The target is a plasmid stabilization protein from the Nitrospinae/Tectomicrobia group.

Target sequence: MIPVIFHQDAEAELKEAIAYYERQRAGLGISFQTEVEEAVQLIQQNPRRFPRHHEFGLRGYQTKRFPYTIFYLELDEAAWIVAVAHQRRRPGYWAHRISM

Starting nanobody, numbered sequentially along the chain: QVQLVESGGGLVQAGGSLRLSCAASGNISSIAIMGWYRQTPGSQRELVATIWMHTSGPAGNTNYVDSVKGRFTISGDNAKNTVYLQMSSLKPEDTAVYYCNLRSYNPRTGGFDTYWGQGTQVTVSS

This is the structural model for those sequences.
Amino acid sequence: MIPVIFHQDAEAELKEAIAYYERQRAGLGISFQTEVEEAVQLIQQNPRRFPRHHEFGLRGYQTKRFPYTIFYLELDEAAWIVAVAHQRRRPGYWAHRISM
Amino acid sequence: QVQLVESGGGLVQAGGSLRLSCAASGNISSIAIMGWYRQTPGSQRELVATIWMHTSGPAGNTNYVDSVKGRFTISGDNAKNTVYLQMSSLKPEDTAVYYCNLRSYNPRTGGFDTYWGQGTQVTVSS
């Protein structure tokens, strides 16, 4: 299986979201973390599993229970998690993370 | 024009330590792999260690050849586009020219552009 690697800002977004949901209700942040971990496992098993979005070929997984999209690039040697993006954020706010 | 500036090589006694550094400059993607290869006369260039730049922590973002695991540590300074190789418990077998390598993601092609340094000699005496 190829490694799944987080951009430092994507990891920060994940941690902040987990903390936010846990403050709303005990156990909710753990539920968010679990869904993201399951998505990461699916990406690791098949990096081409989820559809591409338009800008520069990024693929996206939309979480089922939370309003987040995990944007990533499938690269020859890794899957690169570019953003853990709340769906209300402007599309492409993360573009600088891939030199666009 | 991408440039790689290597430093830190030299002569060291077996069991000793050295720290290599390589600073990358020029038009480089924020998605980049940096690292070192090494070569002895009469042999092919061998991977030593790589790191994905601009990532959190070392888990999953580093790779080492088995012969250096536990003795060498690769790390990065994202602000300076600089990679370091801390070499400890050095053995005569580690004697080689060490070459810095950069692979910079090119979103126009969807692939990586590859760059090499000129190399720095590491000599480990017994």
């Amino acid at each position: 299986m190829i490694p799944v690697i987080f951009h430092q800002d994507a990891e920060a977004e994940l941690k902040e979201a987990i903390a936010y949901y846990e403050r709303q209700r005990a156990g909710l942040g753990i539920s968010f973390q679990t869904e993201v971990e399951e998505a990461v496992q699916l990406i690791q098993q098949n990096p081409r599993r989820f559809p591409r979005h338009h800008e520069f070929g990024l693929r996206g997984y939309q979480t089922k229970r939370f309003p987040y999209t995990i944007f990533y690039l499938e690269l020859d040697e890794a899957a690169w998690i570019v953003a853990v993006a709340h769906q209300r954020r402007r599309p492409g706010y993360w573009a600088h993370r891939i030199s666009m | 024009q991408v440039q790689l500036v290597e430093s830190g090589g030299g002569l060291v006694q077996a069991g000793g330590s050295l720290r290599l550094s390589c600073a990358a400059s020029g038009n480089i993607s924020s998605i980049a792999i940096m690292g070192w290869y090494r070569q002895t006369p009469g042999s092919q260039r061998e991977l030593v260690a790589t790191i994905w730049m601009h990532t959190s922590g070392p888990a999953g973002n580093t790779n080492y050849v088995d012969s250096v695991k536990g003795r060498f540590t690769i790390s990065g300074d994202n602000a300076k586009n600089t990679v370091y190789l801390q070499m400890s418990s050095l053995k005569p077998e580690d004697t080689a020219v060490y070459y810095c390598n950069l692979r910079s993601y090119n979103p126009r092609t969807g692939g990586f552009d590859t760059y090499w340094g000129q190399g720095t000699q590491v000599t480990v005496s017994s």

All structures and binding outcomes here come from computation, and none has been measured.

## Trial 1: W52→V

The binder's W52, in CDR2, lies against target residues I5, L75, A78 and W80. With W52→V, predicted binding is much weaker. The variant has no reliable placement on the target, probably because valine is too small to cover the hydrophobic patch that the indole ring spans.

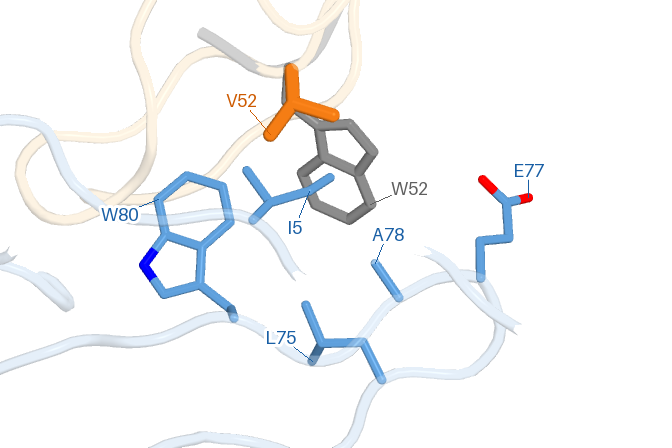
W52→V overlaid on the earlier design's pose near I5, L75, A78 and W80, with the old side chain gray, the new one orange and target residues blue. Only one of the repeated predictions is pictured each time, with dashes for its possible hydrogen bonds; only those that persist from model to model count as bonds in the text.

## Trial 2: H54→T

H54, also in CDR2, forms a backbone-to-backbone hydrogen bond with the target's Q8. H54→T is far inferior by the score, and its pose is uncertain. Although the bond uses no side-chain atoms, threonine branches close to the backbone and may disfavor the loop shape it requires.

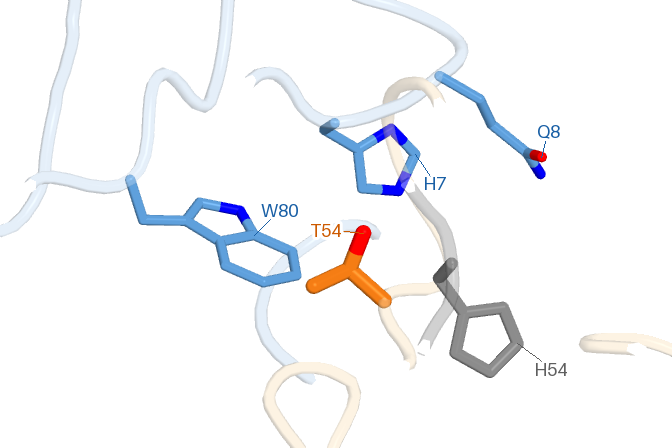
H54→T overlaid on the earlier design's pose, beside the target's H7, Q8 and W80.

## Trial 3: F112→Y

F112→Y adds a hydroxyl to a CDR3 ring that rests on the target's L75. The mutation is expected to hurt. No dependable pose emerges, but a polar group could be costly against this hydrophobic surface.

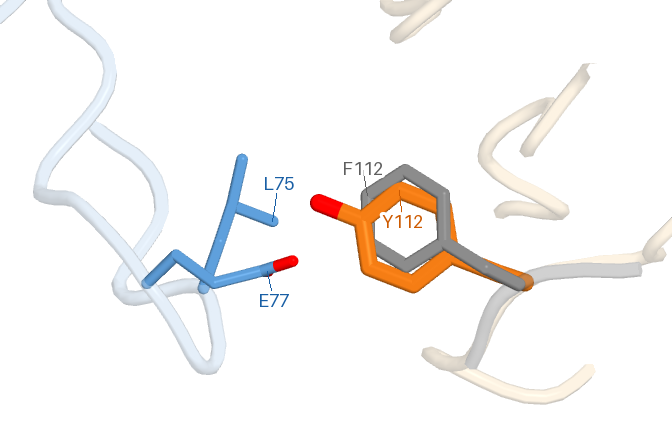
F112→Y beside the target's L75 and E77.

## Trial 4: S56→Y

S56, in CDR2, hydrogen-bonds to E11 on a target helix. Predicted binding is weaker after S56→Y, and the binding geometry is unresolved. Tyrosine keeps a hydroxyl, but likely holds it too far out to serve the same partner.

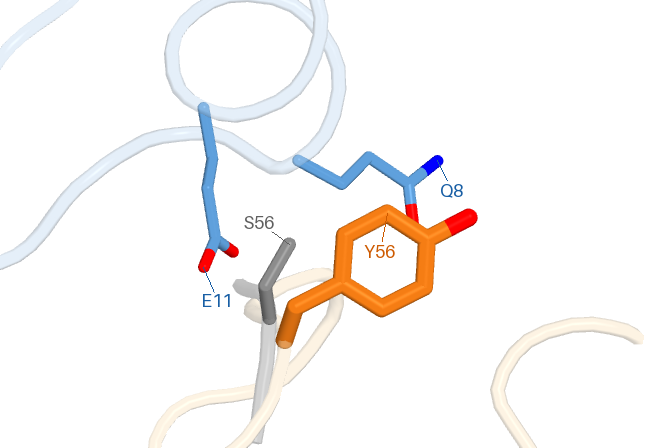
S56→Y near the target's Q8 and E11.

## Trial 5: M53→G and S56→A

In CDR2, M53→G removes a side chain that grazes the target's W80, while S56→A removes the hydroxyl that bonds to E11. The pair is expected to hurt greatly, and the model cannot settle on a complex. A floppier loop, the missing hydrogen bond or both could be responsible.

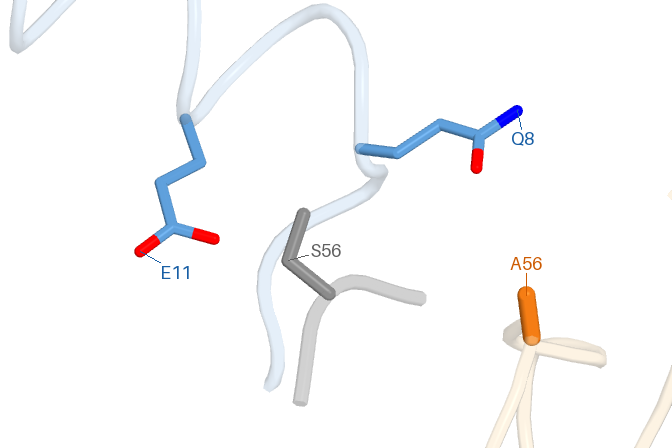
S56→A overlaid on the earlier design's pose, near the target's Q8 and E11.

## Trial 6: T55→Q

T55, in CDR2, sits against the target's I5 and W80. T55→Q is inferior by the score. With no trustworthy pose to inspect, one guess is that a long polar side chain suits these nonpolar neighbors less well than compact threonine.

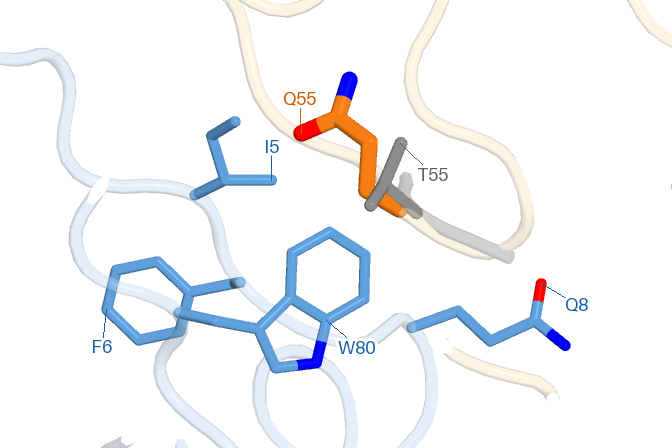
T55→Q among the target's I5, F6, Q8 and W80.

## Trial 7: I31→T

I31→T alters a CDR1 residue nestled against the target's W80 and I98. Predicted binding is much weaker, with no clear docking position. Threonine keeps the branching but is smaller and polar, which suggests that this site depends on hydrophobic bulk.

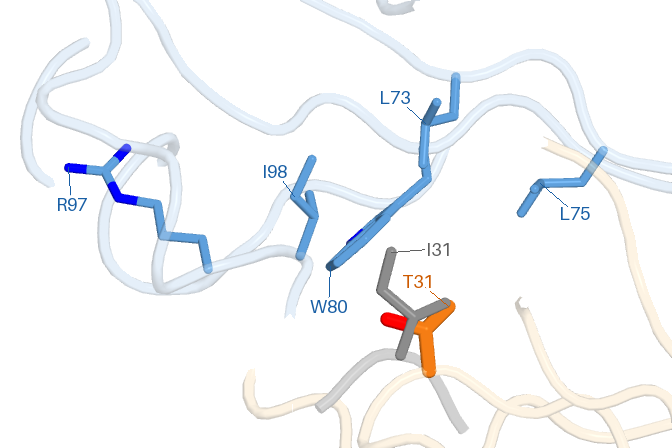
I31→T with nearby target residues, including W80 and I98.

## Trial 8: S30→M

S30, in CDR1, touches the target's R97 and hydrogen-bonds to the backbone at H96 and S99. S30→M is expected to hurt, and leaves the pose in doubt. Methionine lacks the hydroxyl and may crowd this close approach to the target's main chain.

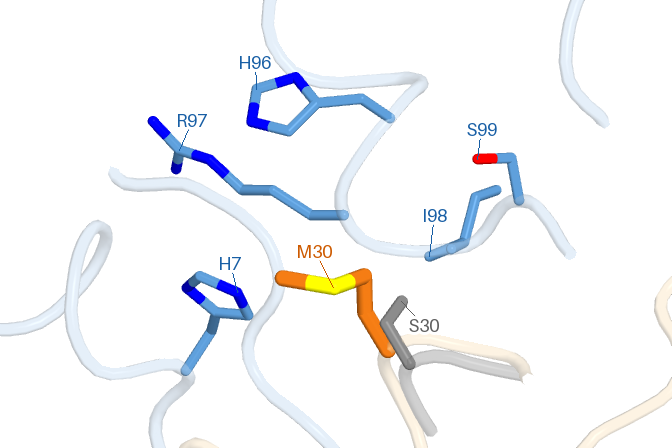
S30→M near the target's H7, H96, R97 and S99.

## Trial 9: H54→N

H54→N returns to the CDR2 residue whose backbone bonds to the target's Q8. Predicted binding is essentially unchanged, and the bond persists. The imidazole ring therefore seems dispensable. Like histidine, and unlike threonine, asparagine is unbranched at its first side-chain carbon, which may preserve the loop's shape.

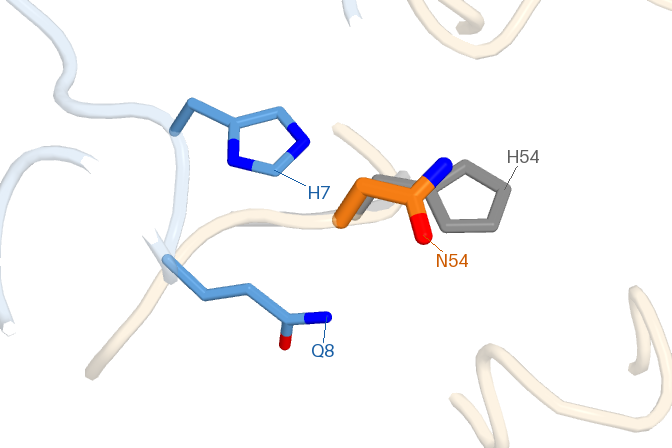
H54→N beside the target's H7 and Q8.

## Trial 10: M53→F and F112→M

M53→F puts a ring where the binder brushes the target's W80, and F112→M removes the ring that meets L75. This variant is inferior by the score and cannot be placed with confidence. Both new residues are hydrophobic, so shape may be the problem, though neither mutation can be singled out.

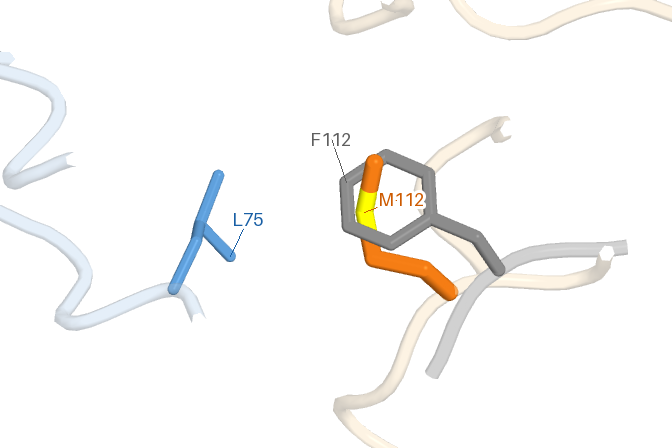
F112→M next to the target's L75.

## Trial 11: G110→E

G110, in CDR3, has no consistent contact with the target. With G110→E, predicted binding is stronger. The glutamate forms a salt bridge with R52 in a target loop, and the likely benefit is an added charge pair that costs no existing contact. This variant becomes the best design so far.

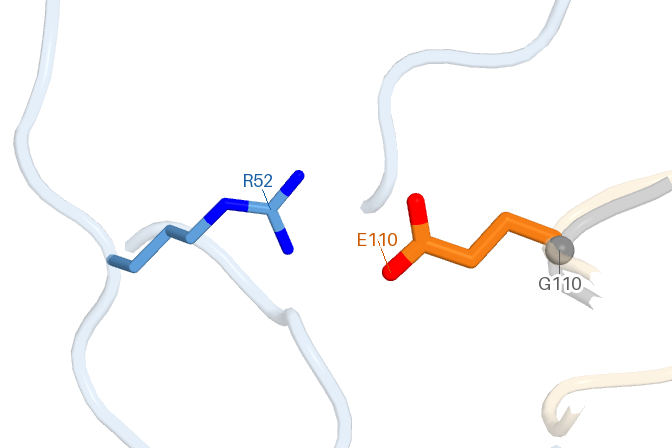
G110→E with the target's R52.

## Trial 12: W52→Y

W52→Y places a smaller aromatic ring on the target patch of I5, L75, A78 and W80. The result is superior by the score, so Y52 is carried forward alongside E110.

Tyrosine keeps I5 and W80 but gives up L75 and A78, and its surroundings adjust. The binder's I33 now meets W80 while T55 leaves it, and R103 gains a salt bridge with the target's D76. S30 trades its bonds to the H96 and S99 backbone for one to H7. Given the valine result, an aromatic ring seems important here, and the smaller one may let the loops seat better.

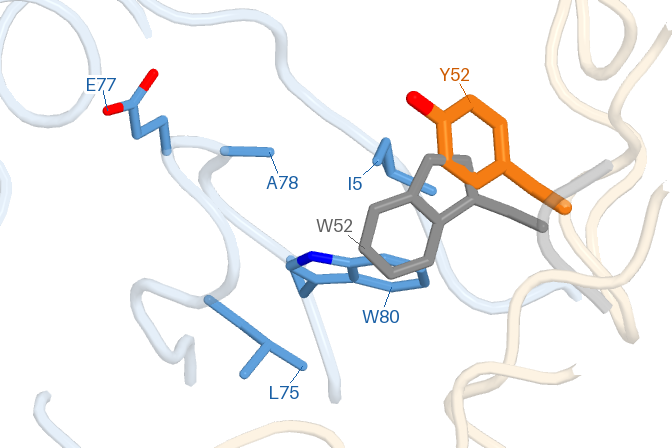
W52→Y among the target's I5, L75, A78 and W80.

## Trial 13: S56→N and R103→K

S56→N changes the hydrogen-bond partner of the target's E11, and R103→K changes the CDR3 residue paired with D76. Together they are expected to help, and both join the best design so far.

N56 keeps the bond to E11 and also nestles against Q8 and E11, while K103 preserves the salt bridge. The binder's S30 shifts from resting on R97 to hydrogen-bonding with its backbone. Asparagine's closer fit is a plausible contributor, but the credit belongs to the pair.

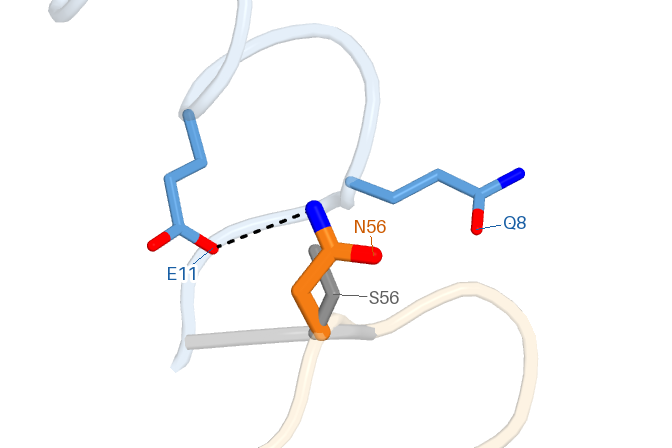
S56→N beside the target's Q8 and E11.

## Trial 14: K103→R and S104→N

K103→R restores arginine opposite the target's D76, and S104→N alters a CDR3 neighbor with no stable contact. Predicted binding is weaker than for the best design so far. The salt bridge survives and N104 just reaches the target's M100, but S30 loses its bond to the R97 backbone. That loss may matter, although the two mutations cannot be separated.

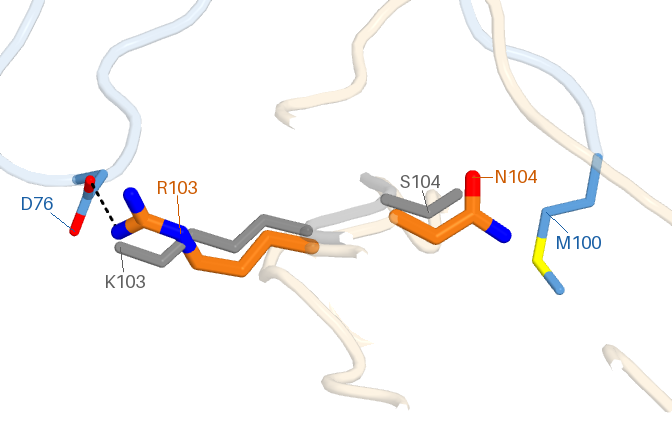
K103→R and S104→N near the target's D76 and M100.

## Trial 15: H54→N and Y105→W

H54→N revisits the backbone link to the target's Q8, while Y105→W enlarges a CDR3 ring lying across L73, L75 and I98. The combination is far inferior by the score.

Both positions keep their partners, and the binder's I31 and T55 pick up L73 and I5, respectively. However, the K103–D76 salt bridge, the I33–W80 contact and the bond from S30 to the R97 backbone all disappear. Because H54→N was neutral in an earlier design, tryptophan's bulk is the likelier cause, though it is not tested alone.

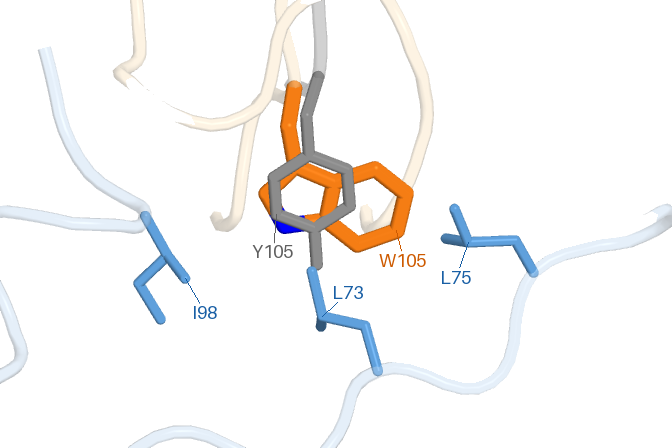
Y105→W against the target's L73, L75 and I98.

## Trial 16: P58→K

P58, in CDR2, makes no lasting contact with the target. P58→K is expected to hurt, even though the lysine forms a salt bridge with the target's E11. The contacts do not explain this result; perhaps proline's rigidity is worth more to the loop than the new charge pair.

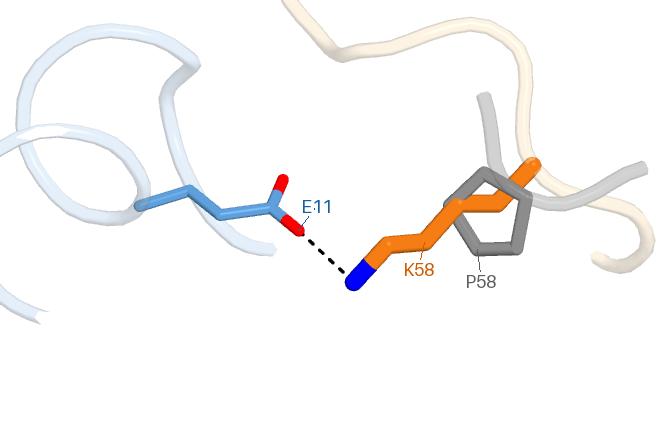
P58→K near the target's E11.

## Trial 17: A32→N

A32, in CDR1, only skims the target's W80. After A32→N, predicted binding is much weaker and no convincing pose remains. So slight a contact hardly accounts for this, but a larger, polar residue might distort the loop between I31 and I33, which both lean on W80.

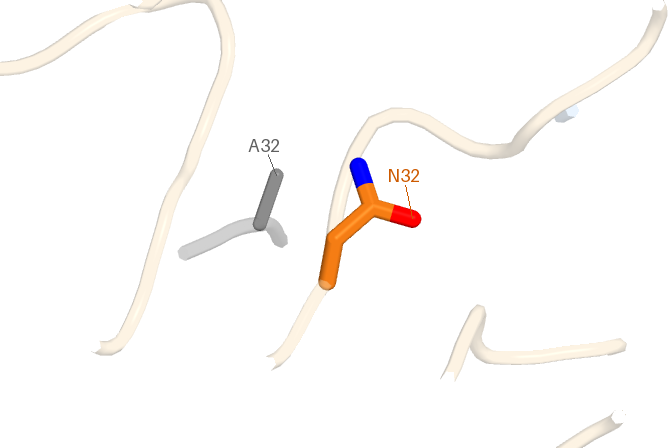
A32→N, with no target residue close enough to be drawn.

## What this target wants from a binder

The best design overall comes from trial 13 and carries W52→Y, S56→N, R103→K and G110→E. Its interface is modelled with confidence, and its predicted binding is much stronger than that of the starting nanobody.

Final sequence: QVQLVESGGGLVQAGGSLRLSCAASGNISSIAIMGWYRQTPGSQRELVATIYMHTNGPAGNTNYVDSVKGRFTISGDNAKNTVYLQMSSLKPEDTAVYYCNLKSYNPRTEGFDTYWGQGTQVTVSS

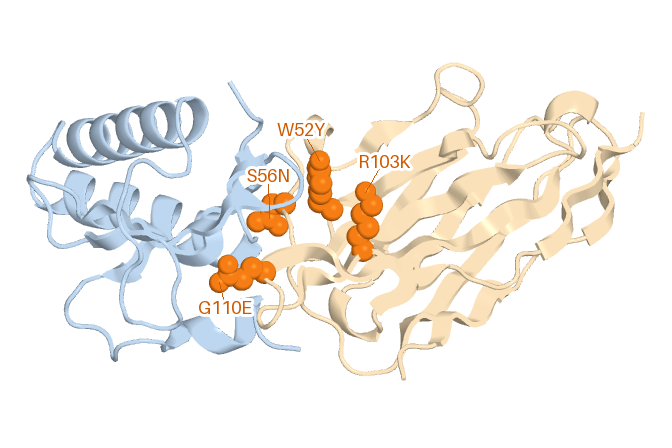
The final complex, with the target pale blue, the binder pale orange and the side chains that differ from the start as orange spheres.

The predictions favor well-fitted hydrophobic cover for the target's strand residues I5, L73, L75 and W80, together with helical I98. The binder supplies it through aliphatic I31 and I33 and aromatic Y52, Y105 and F112. Size matters as well as chemistry: at position 52, tyrosine is preferred to tryptophan, and both to valine.

Around this core, the predictions favor compact polar residues and complementary charges. The binder's S30 bonds to the target's H7 and R97 backbone, and N56 to E11. The target's Q8 pairs with framework N78 and with the backbone of position 54, where histidine or asparagine serves. K103 supplies a positive charge for the target's D76, and E110 a negative one for R52.

The predictions argue against added polarity at binder positions 31 and 112, long or bulky replacements at 30 and 55, tyrosine at 56, threonine at 54 and probably tryptophan at 105. They also favor keeping A32 and P58, which may support the loops despite making little or no contact with the target.